# A minibinder against a GAK system XXXCH domain-containing protein

## The starting design

The starting design is a 72-residue minibinder with three helices. Its target is a GAK system XXXCH domain-containing protein from Halodesulfovibrio, or possibly one domain of it.

Target: MRTITRGELPNFLRDLADACENASVQDFPDCTNAKKIRLSVKDEYGQLTVKLKMSAHIDECELCEDCECGGIRPDGLPRYKRLKKRMATSFKVIFKALHQQTVPPEEAVLDFIADSRLMTKYPGKGDPLYAEYDKLTDILEEAWHTKDLQKFHETVDALNHMKTECHHKYK

Starting binder: MSEFQRIREEINRALANGDLDAARRLFQDLVQRYDAAKRAYASPDGPEKEIRDAFEDAYLIYRFMKDRLENQ

Backbone model:
Amino acid sequence: MRTITRGELPNFLRDLADACENASVQDFPDCTNAKKIRLSVKDEYGQLTVKLKMSAHIDECELCEDCECGGIRPDGLPRYKRLKKRMATSFKVIFKALHQQTVPPEEAVLDFIADSRLMTKYPGKGDPLYAEYDKLTDILEEAWHTKDLQKFHETVDALNHMKTECHHKYK
Amino acid sequence: MSEFQRIREEINRALANGDLDAARRLFQDLVQRYDAAKRAYASPDGPEKEIRDAFEDAYLIYRFMKDRLENQ
């Protein structure tokens, strides 16, 4: 994200065009191999906020999903965005059940625990919090298997607070 | 190589050969084995390392194959 004046916008667009034709332009990512380019320009308080997002290519294993590799990451993990989406779904079901004073569906609980252990295997996605997250996952697992629903609920609330803090820090 | 990885490879081979009936039969076998591993994990002894590791391995491969077959 970058803030420019309105008078600077034409030169920014020319530099972007040059970056698309040539491999190297100062302060621009290499976009000669970009498969997707998204440009957003907003006027905020007399300044332009410019967001430029480029994707050179999606994970090469994803391009091979219908081939010999079976579309799985080399380390056997699902794509991070897909993992986050299914975890959000299971967590919502668990959270809603607990706040309606009902026992969460076992499948949602077991899926969430397994996915929580996978999530800490992704480098660069919140690594400083992984040790604390693993501890909460261990507590959650034990509470579920011993049928300690009070401890389970408390641990889900702690995970909810950590999720909010992680969102602010690692957006 | 785990039994779940073997089944995954067999399903992928069947899909590569265009044999959807074989792929579906193999996937049902994967589902049965996954259900057994899940039931073991759901028991009070589920957090024991061998039981948890088996479930997590089965879960990873099951979710991948389920997602792949449902997105066709």

Binder helix 2 and the following loop rest against the target's Leu110, Glu141 and His145. Helix 3 runs along a largely charged surface, from the target's Arg117 past Asp115, Asp111, Arg86 and Arg82 to a loop bearing Ile72.

All structures and changes in binding described here come from computation, not experiment. Each candidate is built on the best design so far and compared with it.

## Contacts with the target's helices

The first candidate changes binder Lys38 to Glu and Leu60 to Phe. The original residues lie against the target's Leu110 and Leu118, respectively. Predicted binding is far weaker, and no reliable pose emerges. Repulsion between Glu38 and nearby target acids could be responsible, as could crowding by Phe60.

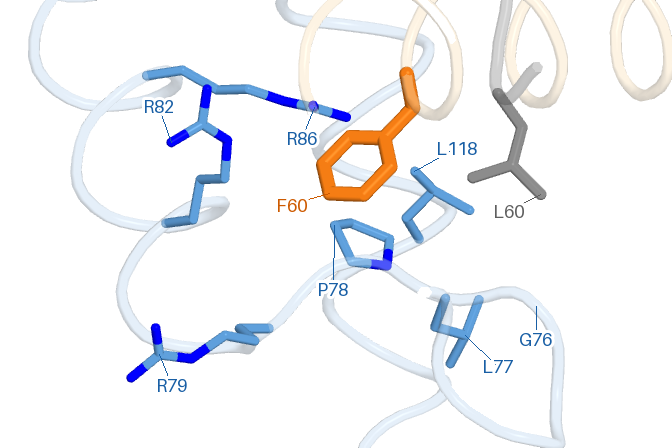
Leu60 to Phe near target Pro78, Arg82 and Leu118, with the old side chain gray, the new one orange and target residues blue. These views use one predicted model apiece and draw its polar contacts as dashes; a bond that most other predictions lack is treated as absent in the text.

Next comes binder Tyr41 to Asn. The tyrosine packs against target Leu110, Glu141 and His145, hydrogen bonding to Glu141 and, through backbone, to His145. This mutation is predicted to destabilize the complex greatly. The binder's placement becomes uncertain, probably because a short polar side chain cannot fill the ring's space.

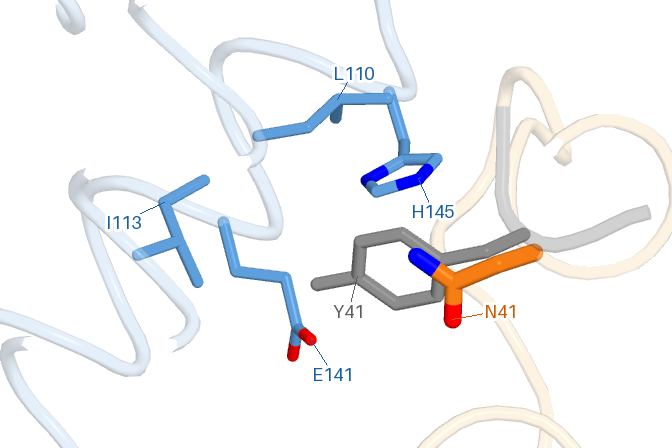
Tyr41 to Asn beside target Leu110, Ile113, Glu141 and His145.

Binder Asn12 to His is paired with Arg52 to Leu. Asn12 has no steady contact with the target, while Arg52 forms a salt bridge with its Glu141, close to its like-charged Arg117. The result is much weaker predicted binding, without a dependable pose. Losing the salt bridge is the likelier cause, though neither mutation is tried alone.

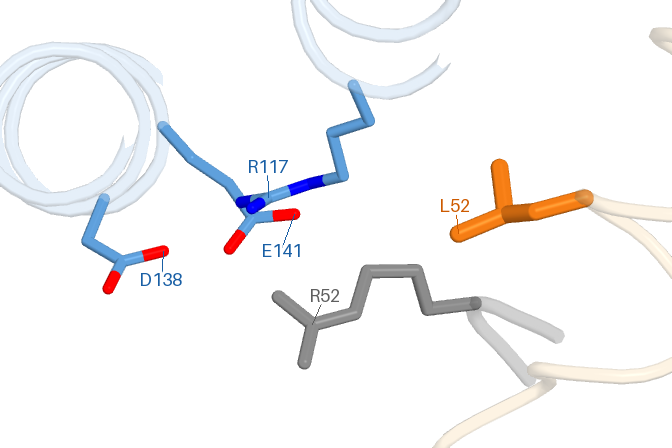
Arg52 to Leu near target Arg117, Asp138 and Glu141.

## Along helix 3

Binder Phe64 to Glu replaces a ring that leans on target Ile72. The mutation is predicted to stabilize the complex, and Glu64 is carried forward. It still touches Ile72, so the contacts do not explain the gain. This spot may simply be a poor fit for a bulky aromatic group.

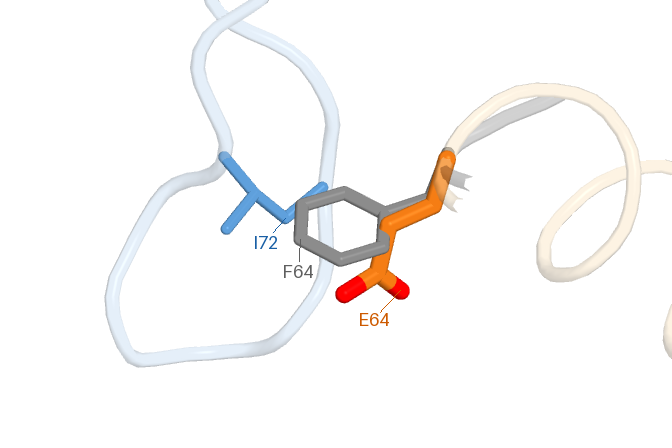
Phe64 to Glu beside target Ile72.

Another candidate combines binder Tyr34 to Gln with Arg52 to Lys. Tyr34 only grazes target Asp111, and Arg52 pairs with target Glu141. Predicted binding is about the same, so neither mutation is kept. Gln34 makes no steady contact, but Lys52 preserves the salt bridge, suggesting that either positive side chain can serve. Elsewhere, binder Lys38 gains a salt bridge to target Asp111, while binder Glu56 loses its own to target Arg117.

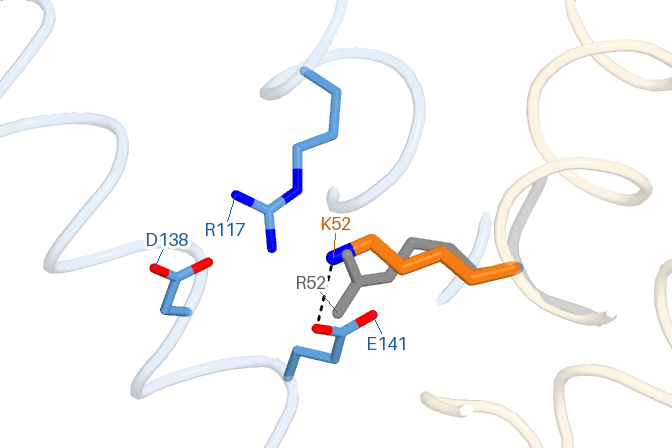
Arg52 to Lys near target Arg117, Asp138 and Glu141.

Binder Arg68 to Val alters a residue with no lasting hold on the target. The complex is predicted to be about as stable as before, and Arg68 stays. Valine makes no steady contact either, which probably explains the indifference.

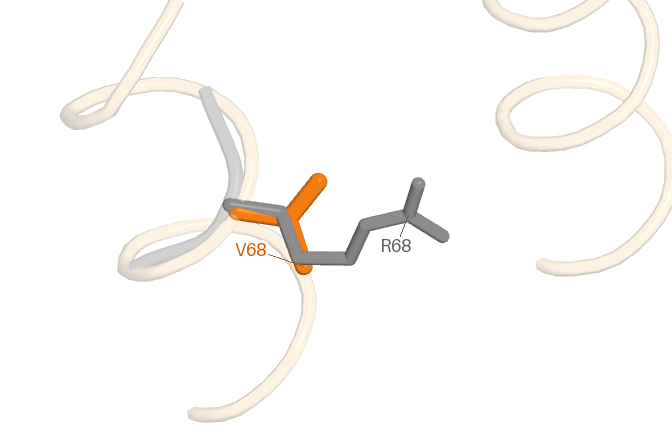
Arg68 to Val, with no target residue close enough to be drawn.

Binder Tyr59 to His and Arg63 to His come together. Tyr59 covers target Asp111, Ala114 and Asp115 and hydrogen bonds to Asp115. Arg63 forms a salt bridge with target Asp111 but also presses against the positively charged Arg86.

Predicted binding is stronger, and both histidines join the best design so far. His59 keeps the hydrogen bond, His63 rests on Arg86, and binder Lys38 takes over the pairing with Asp111. A mostly neutral histidine may relieve repulsion from Arg86, although the credit belongs to the two mutations jointly.

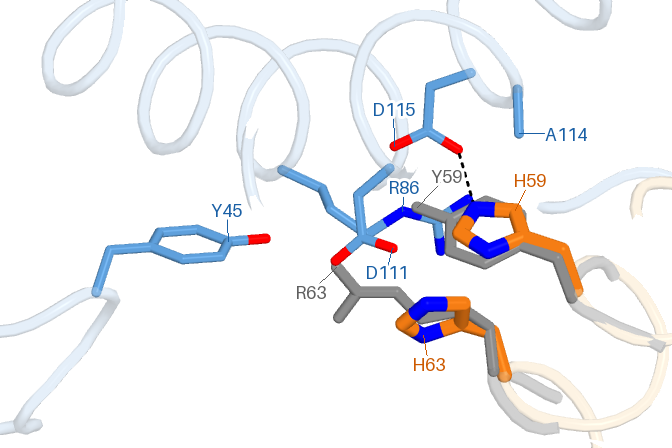
Tyr59 to His and Arg63 to His near target Arg86, Asp111, Ala114 and Asp115.

## Helix 2, the binder's loop and helix 3

In the loop, binder Pro47 to Leu changes a residue lying against target Glu141 and His145. Predicted binding hardly moves, and the proline is retained. Leucine touches the same residues, so proline's particular shape seems unnecessary for this contact.

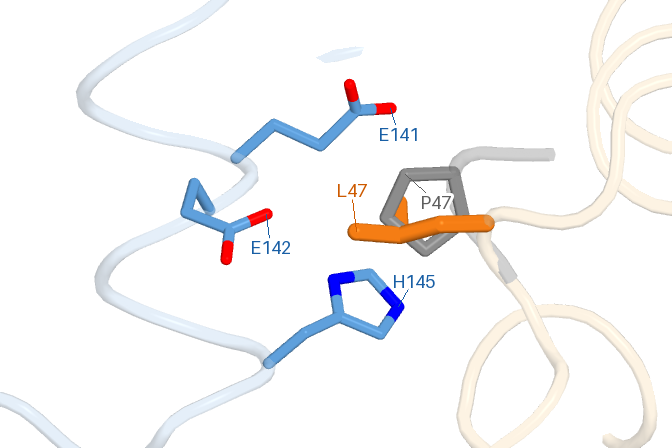
Pro47 to Leu beside target Glu141, Glu142 and His145.

Binder Met65 to Tyr concerns a helix 3 position without steady target contact. No real change in stability is predicted, and the mutation is set aside. The tyrosine also stays clear of the target, so its larger surface apparently adds nothing to the interface.

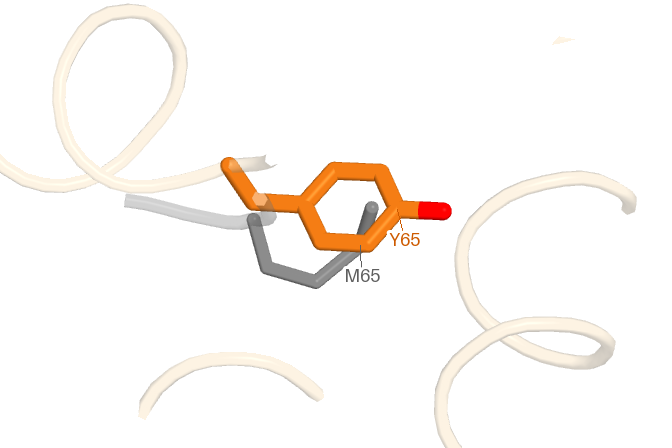
Met65 to Tyr, with no target residue within drawing range.

On helix 2, binder Ala42 to Tyr enlarges a residue that just brushes target Glu106, Leu110 and His145. This is predicted to destabilize the complex severely, so Ala42 remains. The tyrosine packs against target Glu106 and Trp144 and hydrogen bonds to Lys147. However, binder Lys38 loses its salt bridge to target Asp111, and binder Pro47 comes away from target Glu141. The ring probably wedges the surfaces apart, costing more than its new contacts return.

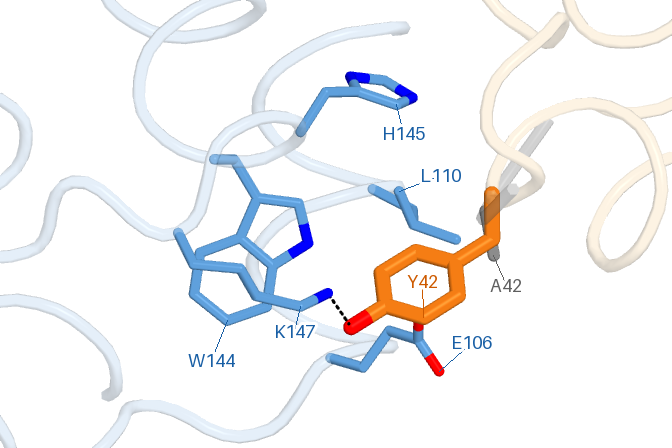
Ala42 to Tyr among target Glu106, Leu110, Trp144, His145 and Lys147.

The next candidate carries binder Lys38 to Arg and Glu64 to Asn. Lys38 now touches target Leu110 and forms salt bridges with Glu107 and Asp111, while Glu64 lies against target Ile72. Predicted binding is essentially level, and neither is adopted. Arg38 reproduces the lysine's contacts. Asn64 stays on Ile72 and adds a hydrogen bond to the backbone of target Gly76. A positive charge thus seems to suit position 38, while position 64 appears not to need a negative one.

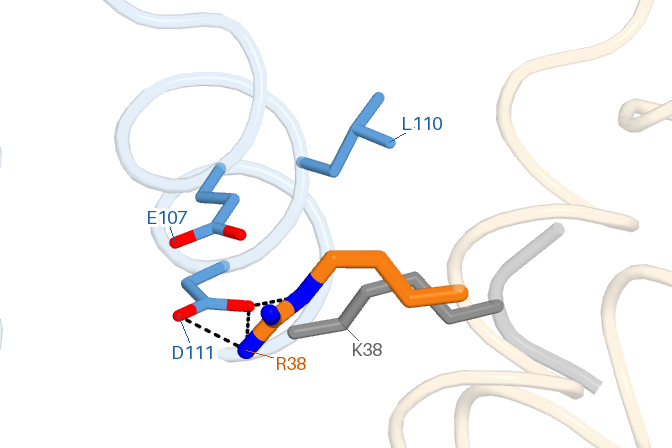
Lys38 to Arg beside target Glu107, Leu110 and Asp111.

Binder Pro47 to His is tried with Phe55 to Met. The proline contacts target Glu141 and His145, and the phenylalanine covers target Leu110 and Ala114. Together the mutations make predicted binding far weaker, and both are dropped. His47 keeps the proline's contacts and adds a hydrogen bond to target Glu142, but Met55 scarcely reaches Leu110 and Ala114. Binder Lys38 also slips off Leu110. Lost hydrophobic packing is the probable cause, though His47 cannot be cleared.

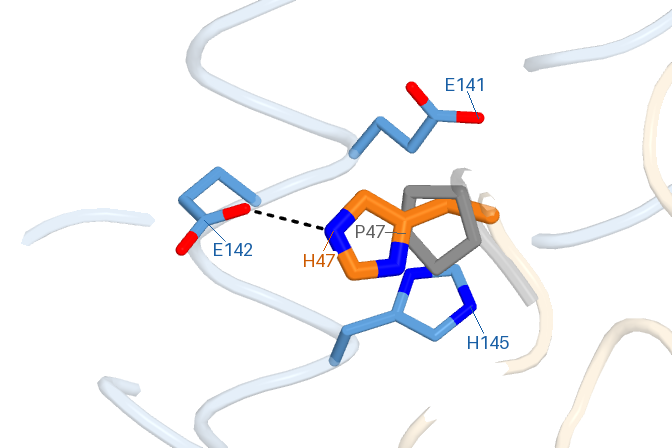
Pro47 to His beside target Glu141, Glu142 and His145.

## The target's Ile72 loop and Glu141 patch

Binder Glu64 to Ala accompanies Asp67 to Glu. Glu64 sits against target Ile72, and Asp67 forms a salt bridge with target Arg82. The pair is predicted to stabilize the complex, and both are carried forward.

Ala64 now touches target Pro78. Glu67 lies along Pro78 and Arg79, engaging Arg79 through a salt bridge and a hydrogen bond to its backbone. Binder His63 also meets Pro78, and binder Leu60 gains target Leu77 and Lys121. A smaller residue at 64 and a longer acid at 67 may together let the target's loop settle against helix 3.

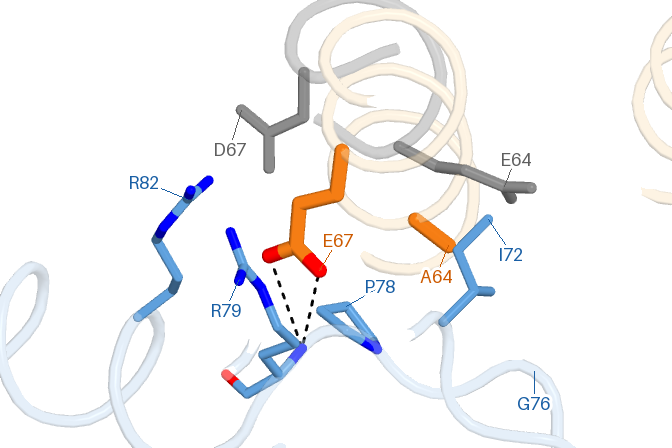
Glu64 to Ala and Asp67 to Glu near target Ile72, Pro78, Arg79 and Arg82.

Binder Pro47 to Ile is combined with Asn71 to Tyr. Pro47 rests on target Glu141 and His145, whereas Asn71 only skims target Gly70 and Ile72. The predicted stability is little changed, and the best design so far stands. Ile47 matches the proline's contacts. Tyr71 packs against target Arg82 and hydrogen bonds to it, but the contacts do not reveal why this brings no net gain.

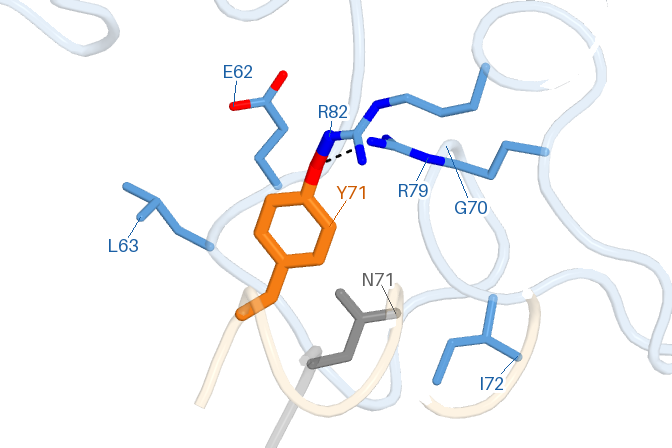
Asn71 to Tyr near target Gly70, Ile72, Arg79 and Arg82.

Binder Tyr41 to Phe comes with Leu60 to Gly. Tyr41 contacts target Leu110, Glu141 and His145, with hydrogen bonds to the latter two, and Leu60 touches target Leu77, Pro78, Leu118 and Lys121. Predicted binding is about equal, and neither mutation is kept.

Phe41 loses the hydrogen bond to Glu141 but keeps the packing and the backbone bond to His145, and also reaches target Ile113. Given the result with asparagine, the ring seems to matter more than the hydroxyl. Gly60 gives up most of the leucine's contacts, so either those contribute little or Phe41 offsets their loss.

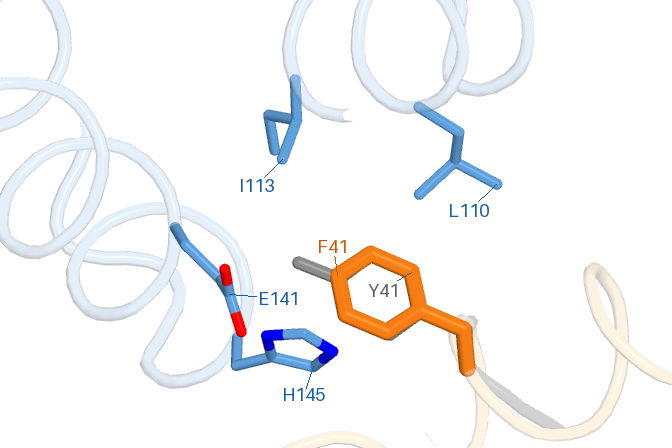
Tyr41 to Phe beside target Leu110, Ile113, Glu141 and His145.

## What this target wants

The best design overall differs from the start by Tyr59 to His, Arg63 to His, Phe64 to Ala and Asp67 to Glu. Its predicted binding is far stronger, and its interface is modelled with confidence.

Final binder: MSEFQRIREEINRALANGDLDAARRLFQDLVQRYDAAKRAYASPDGPEKEIRDAFEDAHLIYHAMKERLENQ

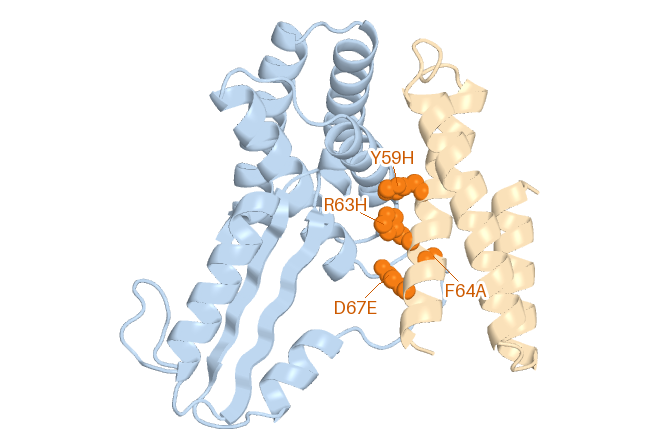
The final complex, with the target pale blue, the binder pale orange and side chains that differ from the start as orange spheres.

The predictions favor an aromatic ring at binder position 41, against target Leu110, Glu141 and His145, with a small neighbor at 42. They probably also favor one at 55, over target Leu110 and Ala114. Positive side chains suit binder position 38, facing target Glu107 and Asp111, and position 52, facing Glu141.

Along helix 3, the favored arrangement has histidines at 59 and 63, meeting target Asp115 and Arg86. It continues with alanine at 64 and glutamate at 67, against target Pro78 and Arg79. Binder position 47 accepts proline, leucine or isoleucine, and the mutations at 65 and 68 make little difference.

The clearest things to avoid are a small polar residue at 41 and a bulky ring at 42, and phenylalanine at 64 is also disfavored. Glutamate at 38, leucine at 52, methionine at 55 and phenylalanine at 60 are suspect, though each appears only alongside another mutation.